Student: What is the target, and where does the binder sit?

Tutor: It is an RNA binding protein from Paeniglutamicibacter gangotriensis, possibly just one domain of it. The site spans strands, a short stretch of helix and nearby loops.

Student: Here is the target sequence: MHHDGGMAKSESFHIQIRDESIRLGQLLKLASFAEDGFHAKQMIEDGMVTVNGEVDTRRGAQIRNGDIVRVNGESVIVETA

And here is the starting design, an 82-residue minibinder: MEEDLRELVRAIREGRSEEEIEALIDRIARRAAESGPGRYARENPEDAYVYYQFNLHRLARRLRGVKDPAEQLRRLLALVEQ

In silico complex, binder last:
Amino acid sequence: MHHDGGMAKSESFHIQIRDESIRLGQLLKLASFAEDGFHAKQMIEDGMVTVNGEVDTRRGAQIRNGDIVRVNGESVIVETA
Amino acid sequence: MEEDLRELVRAIREGRSEEEIEALIDRIARRAAESGPGRYARENPEDAYVYYQFNLHRLARRLRGVKDPAEQLRRLLALVEQ
């Protein structure tokens, strides 16, 4: 067996949003990765955020049902209600 | 609010079902959003329920690894006061 517990340490959490989509910056605030809009903008523009495995530097990127956003080793899976 | 958080701590420690824990979290999140002491609810009322629901769920998961029930309660209190 090649893997150990290290790969299982990633945390994945689901967040249920009210609309069909949410802006990436707003999502970072809701998930407590960012304290406010300025902090969210900085994190995104600095390339700290991936959406479905690809770096996204757009604060206004629309995040939809099933998208996976990763920041600082944590994953948030977005779901619509 | 504190009574609900103590019940959530007990539910975590007793290993109650995910459905029971989710229901407690939903109740706490609604109260935190509607009338809680936290600054988030005052500054972002439209998102407050989602914020507290999500962050309570995440914290509750992490608290399963915390042995001290007083520490579990302290961290939950700190969250709802955000």

How do they meet?

Tutor: The binder's fourth helix lies against a largely hydrophobic patch formed by target F13, I15, L30, A31 and V76, with polar residues around it. All structures and outcomes here are computed by a model, with nothing measured in a lab. Each variant is built on and compared with the reference, meaning the best design so far.

Student: What does R58L do?

Tutor: Predicted binding is greatly reduced. Binder R58 rests against target F13 and hydrogen bonds to the backbone of A31. Leucine is shorter and its side chain cannot make that bond, which may be why the model finds no reliable placement for the binder.

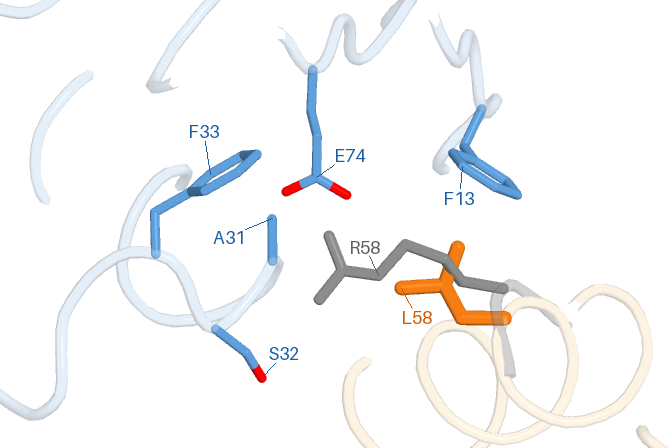
R58L on the reference pose near target F13 and A31, with the old side chain gray, the new one orange and target residues blue. Here and below, any dashes link polar atoms that lie close in one sampled model; the text goes by what most predictions agree on, which may be fewer bonds.

Student: What about V50L with F54M?

Tutor: The pair is computed to be strongly unfavorable. Binder V50 touches target I15 and L30, while F54 contacts F13, H14, I15, A31 and V76. Both replacements are hydrophobic, yet the pose becomes uncertain. Shape probably matters too, though either edit could be responsible.

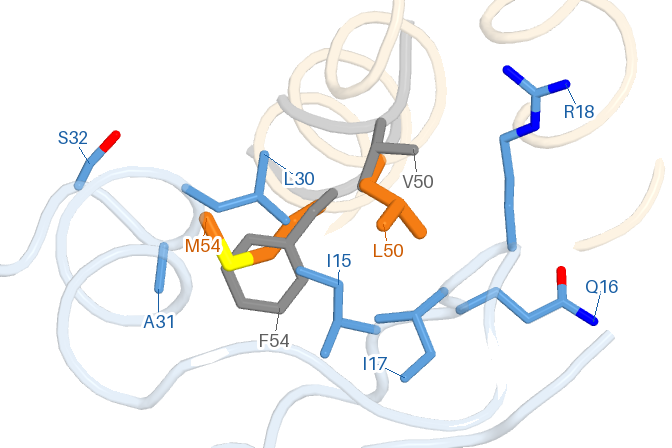
V50L and F54M near target I15, L30 and A31.

Student: And Y51M, F54Y and R58A together?

Tutor: Predicted affinity is far lower, with no dependable pose. The edits remove a ring from target L30, add a hydroxyl at the hydrophobic patch and delete the side chain that reaches F13 and A31. Their shares of the loss cannot be separated.

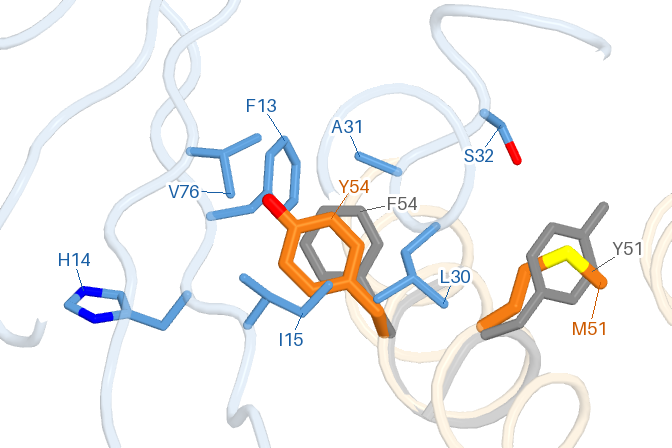
F54Y and Y51M on the reference pose near target F13, I15 and L30.

Student: How does V50S with R62K fare?

Tutor: It is expected to reduce affinity sharply, and the binder's position is unresolved. Serine puts a small polar group where valine meets target I15 and L30. Lysine keeps the charge that binder R62 uses in salt bridges with target E11 and E74, so I suspect the serine more.

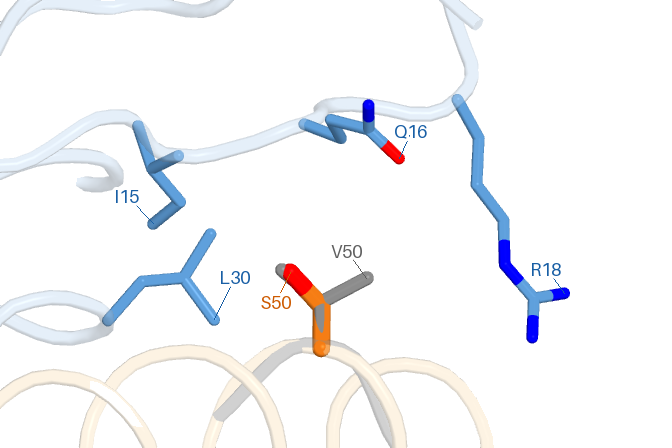
V50S on the reference pose near target I15 and L30.

Student: Suppose we combine D47I, R58K and R62K?

Tutor: Predicted binding is much reduced. Binder D47 touches target L30 and hydrogen bonds to Q26, a bond isoleucine cannot make. The lysines stay positive but lack arginine's flat, hydrogen-bonding tip. Without a trustworthy pose, the cause stays open.

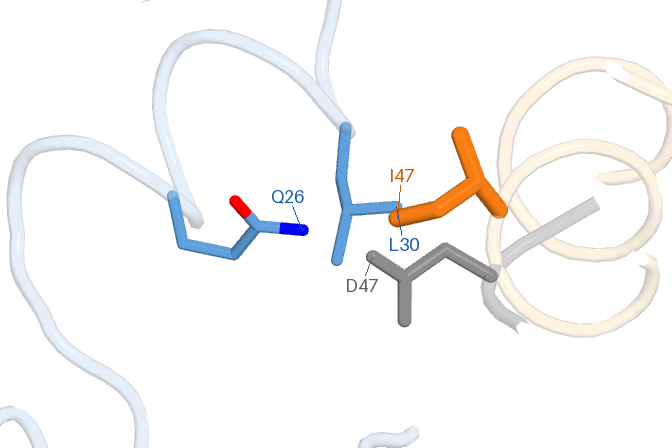
D47I on the reference pose near target Q26 and L30.

Student: What happens with E46Y, N55L and H57Y?

Tutor: Predicted affinity is much lower, and no clear arrangement emerges. Binder E46 and H57 only graze target R18 and F13, respectively. N55 hydrogen bonds to S32 and the backbone of L30, so losing its amide is a plausible cost, although the bulky tyrosines could contribute.

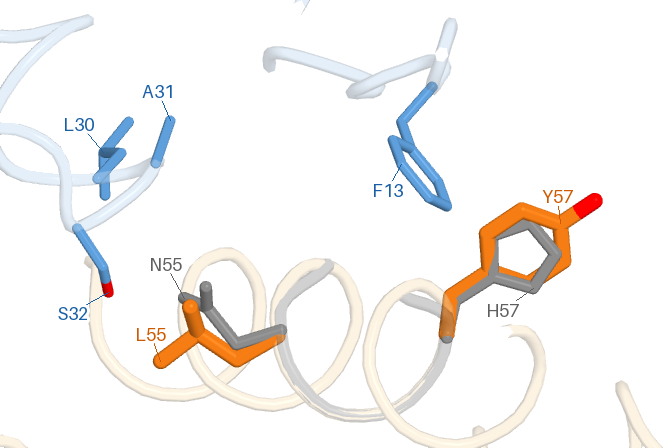
H57Y and N55L on the reference pose near target F13, L30 and S32.

Student: What about R58P alone?

Tutor: It is computed to be highly unfavorable, leaving no credible pose. Like leucine, proline cannot reproduce arginine's hydrogen bond to target A31. Within a helix, it also removes a backbone hydrogen bond and may cause a kink.

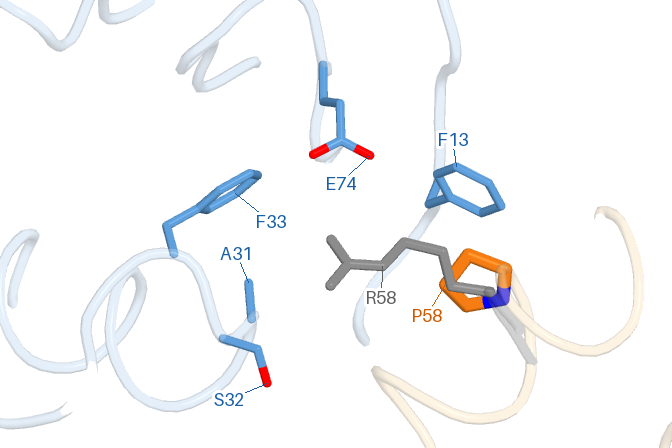
R58P on the reference pose near target F13 and A31.

Student: And Y40R with V50A?

Tutor: This variant is expected to reduce affinity greatly, and its docking is uncertain. Binder Y40, on the third helix, brushes target K29 and L30, so arginine would bring like charges close. Alanine offers I15 and L30 less surface than valine. Either could hurt.

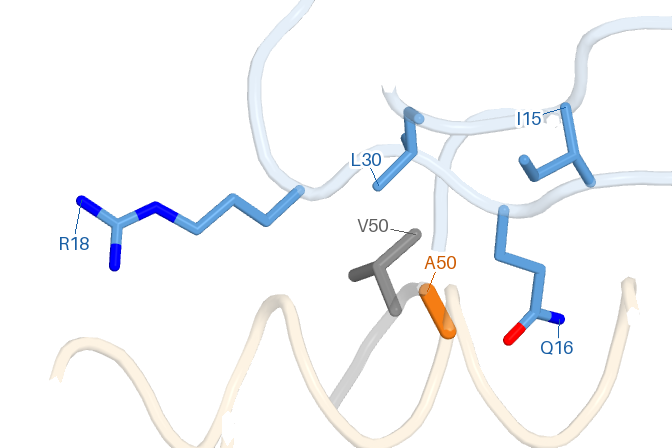
V50A near target I15 and L30.

Student: What does E46P do?

Tutor: Predicted binding is improved, and this variant becomes the reference. Glutamate makes only glancing contact with target R18, whereas proline sits against it. Proline is often comfortable near a helix's beginning, as here, and its rigid ring may give R18 a steady surface. In this reference, binder D47 also forms a salt bridge with R18.

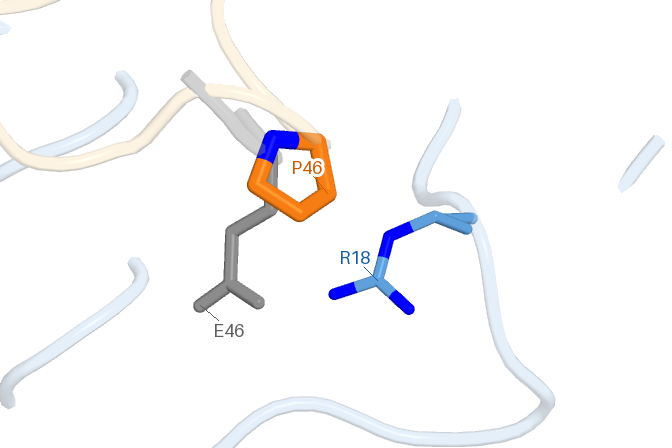
E46P beside target R18.

Student: How about R39A with F54Y?

Tutor: Predicted affinity is far lower, without a settled pose. Binder R39 scarcely reaches target E35, while F54 is central to the hydrophobic patch. Both variants containing F54Y fare badly, suggesting little room for a hydroxyl, though neither tests it alone.

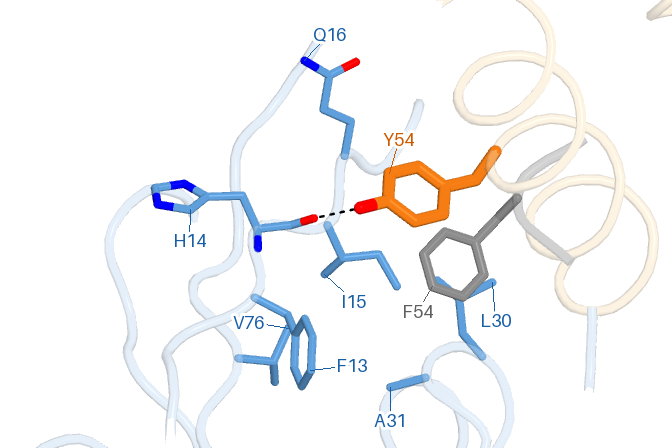
F54Y near target F13, I15, A31 and V76.

Student: And D47R?

Tutor: That edit is computed to be strongly unfavorable. It replaces the acidic partner of target R18 with another positive charge. Losing the salt bridge and adding repulsion could explain why the binder no longer docks convincingly.

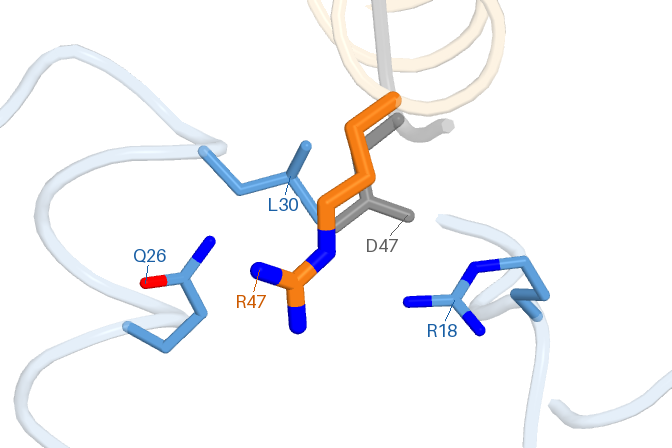
D47R on the reference pose near target R18, Q26 and L30.

Student: What comes of R61H with Q82R?

Tutor: The pair is expected to enhance affinity, and both edits join P46 in the reference. H61 keeps arginine's contact with target F13, now through a compact ring. At the binder's C-terminus, Q82 has no lasting contact, but the longer R82 hydrogen bonds to target S32. That bond may help, though neither edit can claim the gain alone.

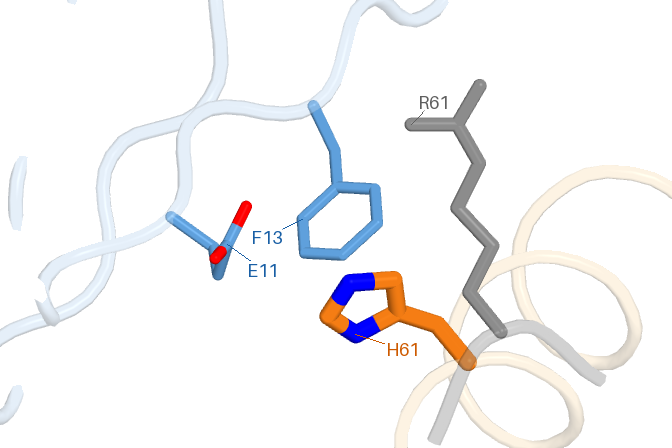
R61H near target E11 and F13.

Student: What about D47N with H61R?

Tutor: Predicted binding is greatly reduced. Binder D47 lies against target R18 and forms the salt bridge, while neutral N47 only skims R18 and L30. Binder P46 loses its packing on R18, gaining a backbone hydrogen bond to it instead. R61 still contacts F13, so the lost charge is the likelier cause, though it is not isolated.

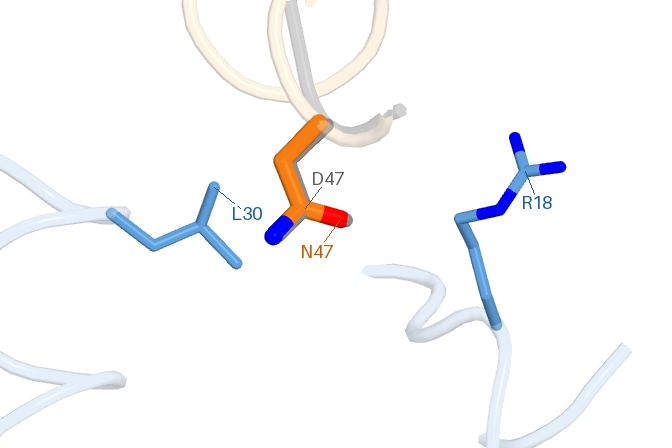
D47N near target R18 and L30.

Student: And Y51M by itself?

Tutor: Predicted affinity is much lower, and the model cannot place the binder with confidence. Tyrosine lies against target L30. Methionine is hydrophobic but narrow and flexible, so a broad, rigid ring seems to matter here.

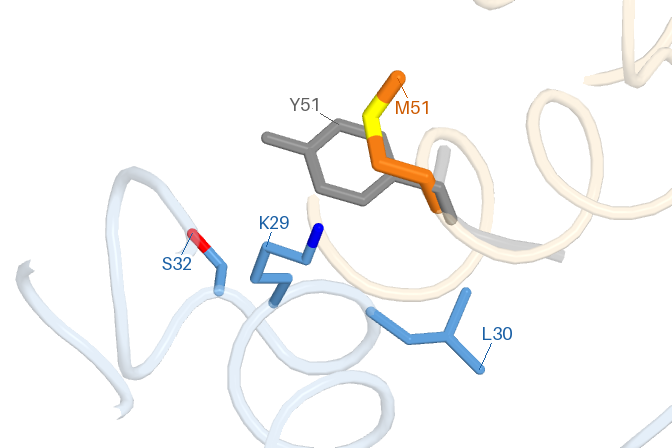
Y51M on the reference pose near target K29, L30 and S32.

Student: How do F54N and N55S fare together?

Tutor: They are expected to reduce affinity severely, with no reliable pose. Asparagine puts a small polar group where phenylalanine fills the hydrophobic patch. Serine may be too short to keep binder N55's hydrogen bond to the backbone of target L30.

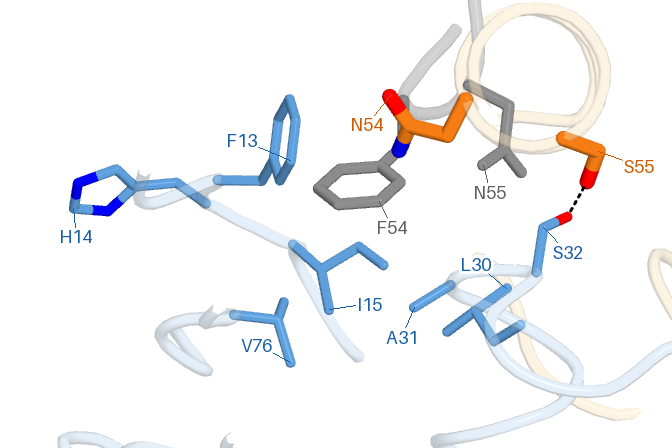
F54N and N55S near target F13, I15, L30 and A31.

Student: What about V50Y, F54T and R58K?

Tutor: The combination is computed to be very unfavorable, and the pose is doubtful. Tyrosine may crowd target I15 and L30, threonine covers less than phenylalanine, and lysine may miss the backbone of A31. Moving the aromatic ring one helical turn does not appear to compensate.

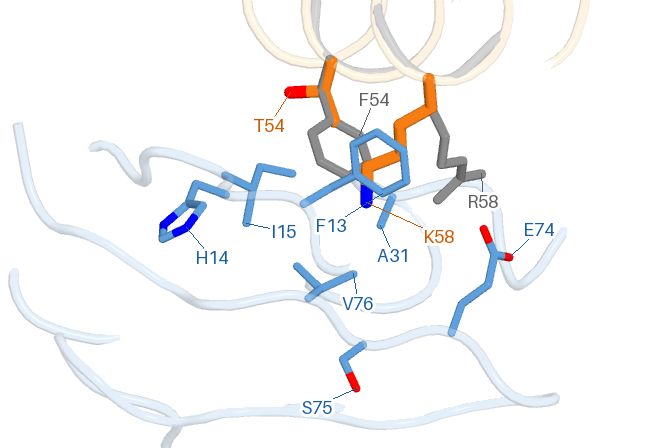
F54T and R58K on the reference pose near target F13, I15 and A31.

Student: And D47Y?

Tutor: Predicted binding is sharply reduced, leaving the placement unclear. Tyrosine can stack against arginine, but it cannot form a salt bridge with target R18. Together with the arginine and asparagine variants, this points to a preference for negative charge.

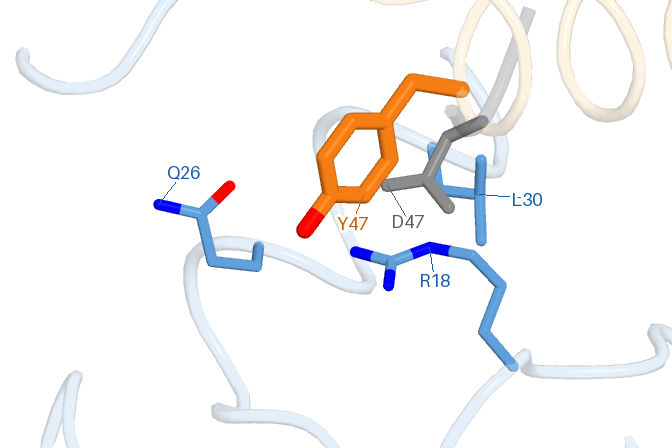
D47Y on the reference pose near target R18, Q26 and L30.

Student: What happens with V50I, Y51F and R62K?

Tutor: Predicted affinity is higher, and all three edits are kept. I50 retains target I15 and L30 and also reaches I17 and R18. Unlike leucine, isoleucine keeps valine's branching near the backbone while adding a carbon. F51 keeps a ring on L30 and adds contact with S32, and K62 preserves the salt bridge to E74. Binder Y40 now rests against target K29 as well. Fuller packing is a reasonable explanation, but no edit is isolated.

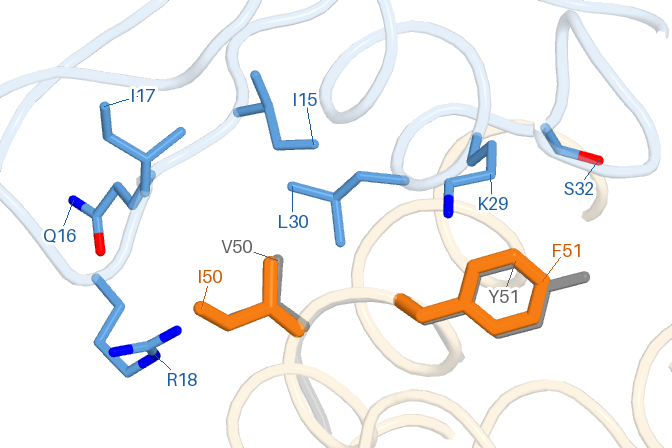
V50I and Y51F near target I15, I17, R18, L30 and S32.

Student: Which design is best overall?

Tutor: The one carrying E46P, V50I, Y51F, R61H, R62K and Q82R. Its predicted binding is greatly improved over the start, and its interface is modelled with confidence. Its sequence is: MEEDLRELVRAIREGRSEEEIEALIDRIARRAAESGPGRYARENPPDAYIFYQFNLHRLAHKLRGVKDPAEQLRRLLALVER

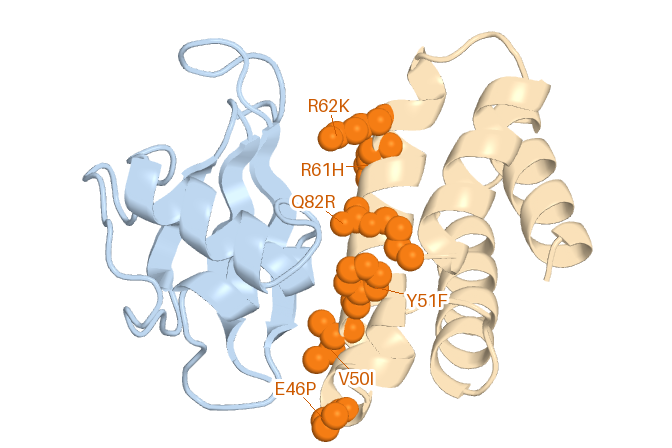
The whole final complex, with the target pale blue, the binder pale orange and side chains that differ from the start as orange spheres.

Student: So what does this target want from a binder?

Tutor: The predictions favor a closely fitted hydrophobic center: binder F54 against target F13, H14, I15, A31 and V76, a branched residue such as isoleucine at 50, and an aromatic ring at 51 over L30. Beside it, they favor N55 and R58, which hydrogen bond to the backbone of target L30 and A31.

At one end, proline at 46 and aspartate at 47 suit target R18. At the other, binder H57 and H61 join R58 around F13, and a positive residue at 62 pairs with E74. Binder Y40 covers target K29 and L30, while R82 hydrogen bonds to the backbone of A34 in the final model.

The predictions argue against removing the negative charge at 47, replacing the ring at 51 with methionine, or putting leucine or proline at 58. Changing F54 or N55, or making position 50 small, polar or aromatic, also looks risky, though that evidence comes only from combined edits.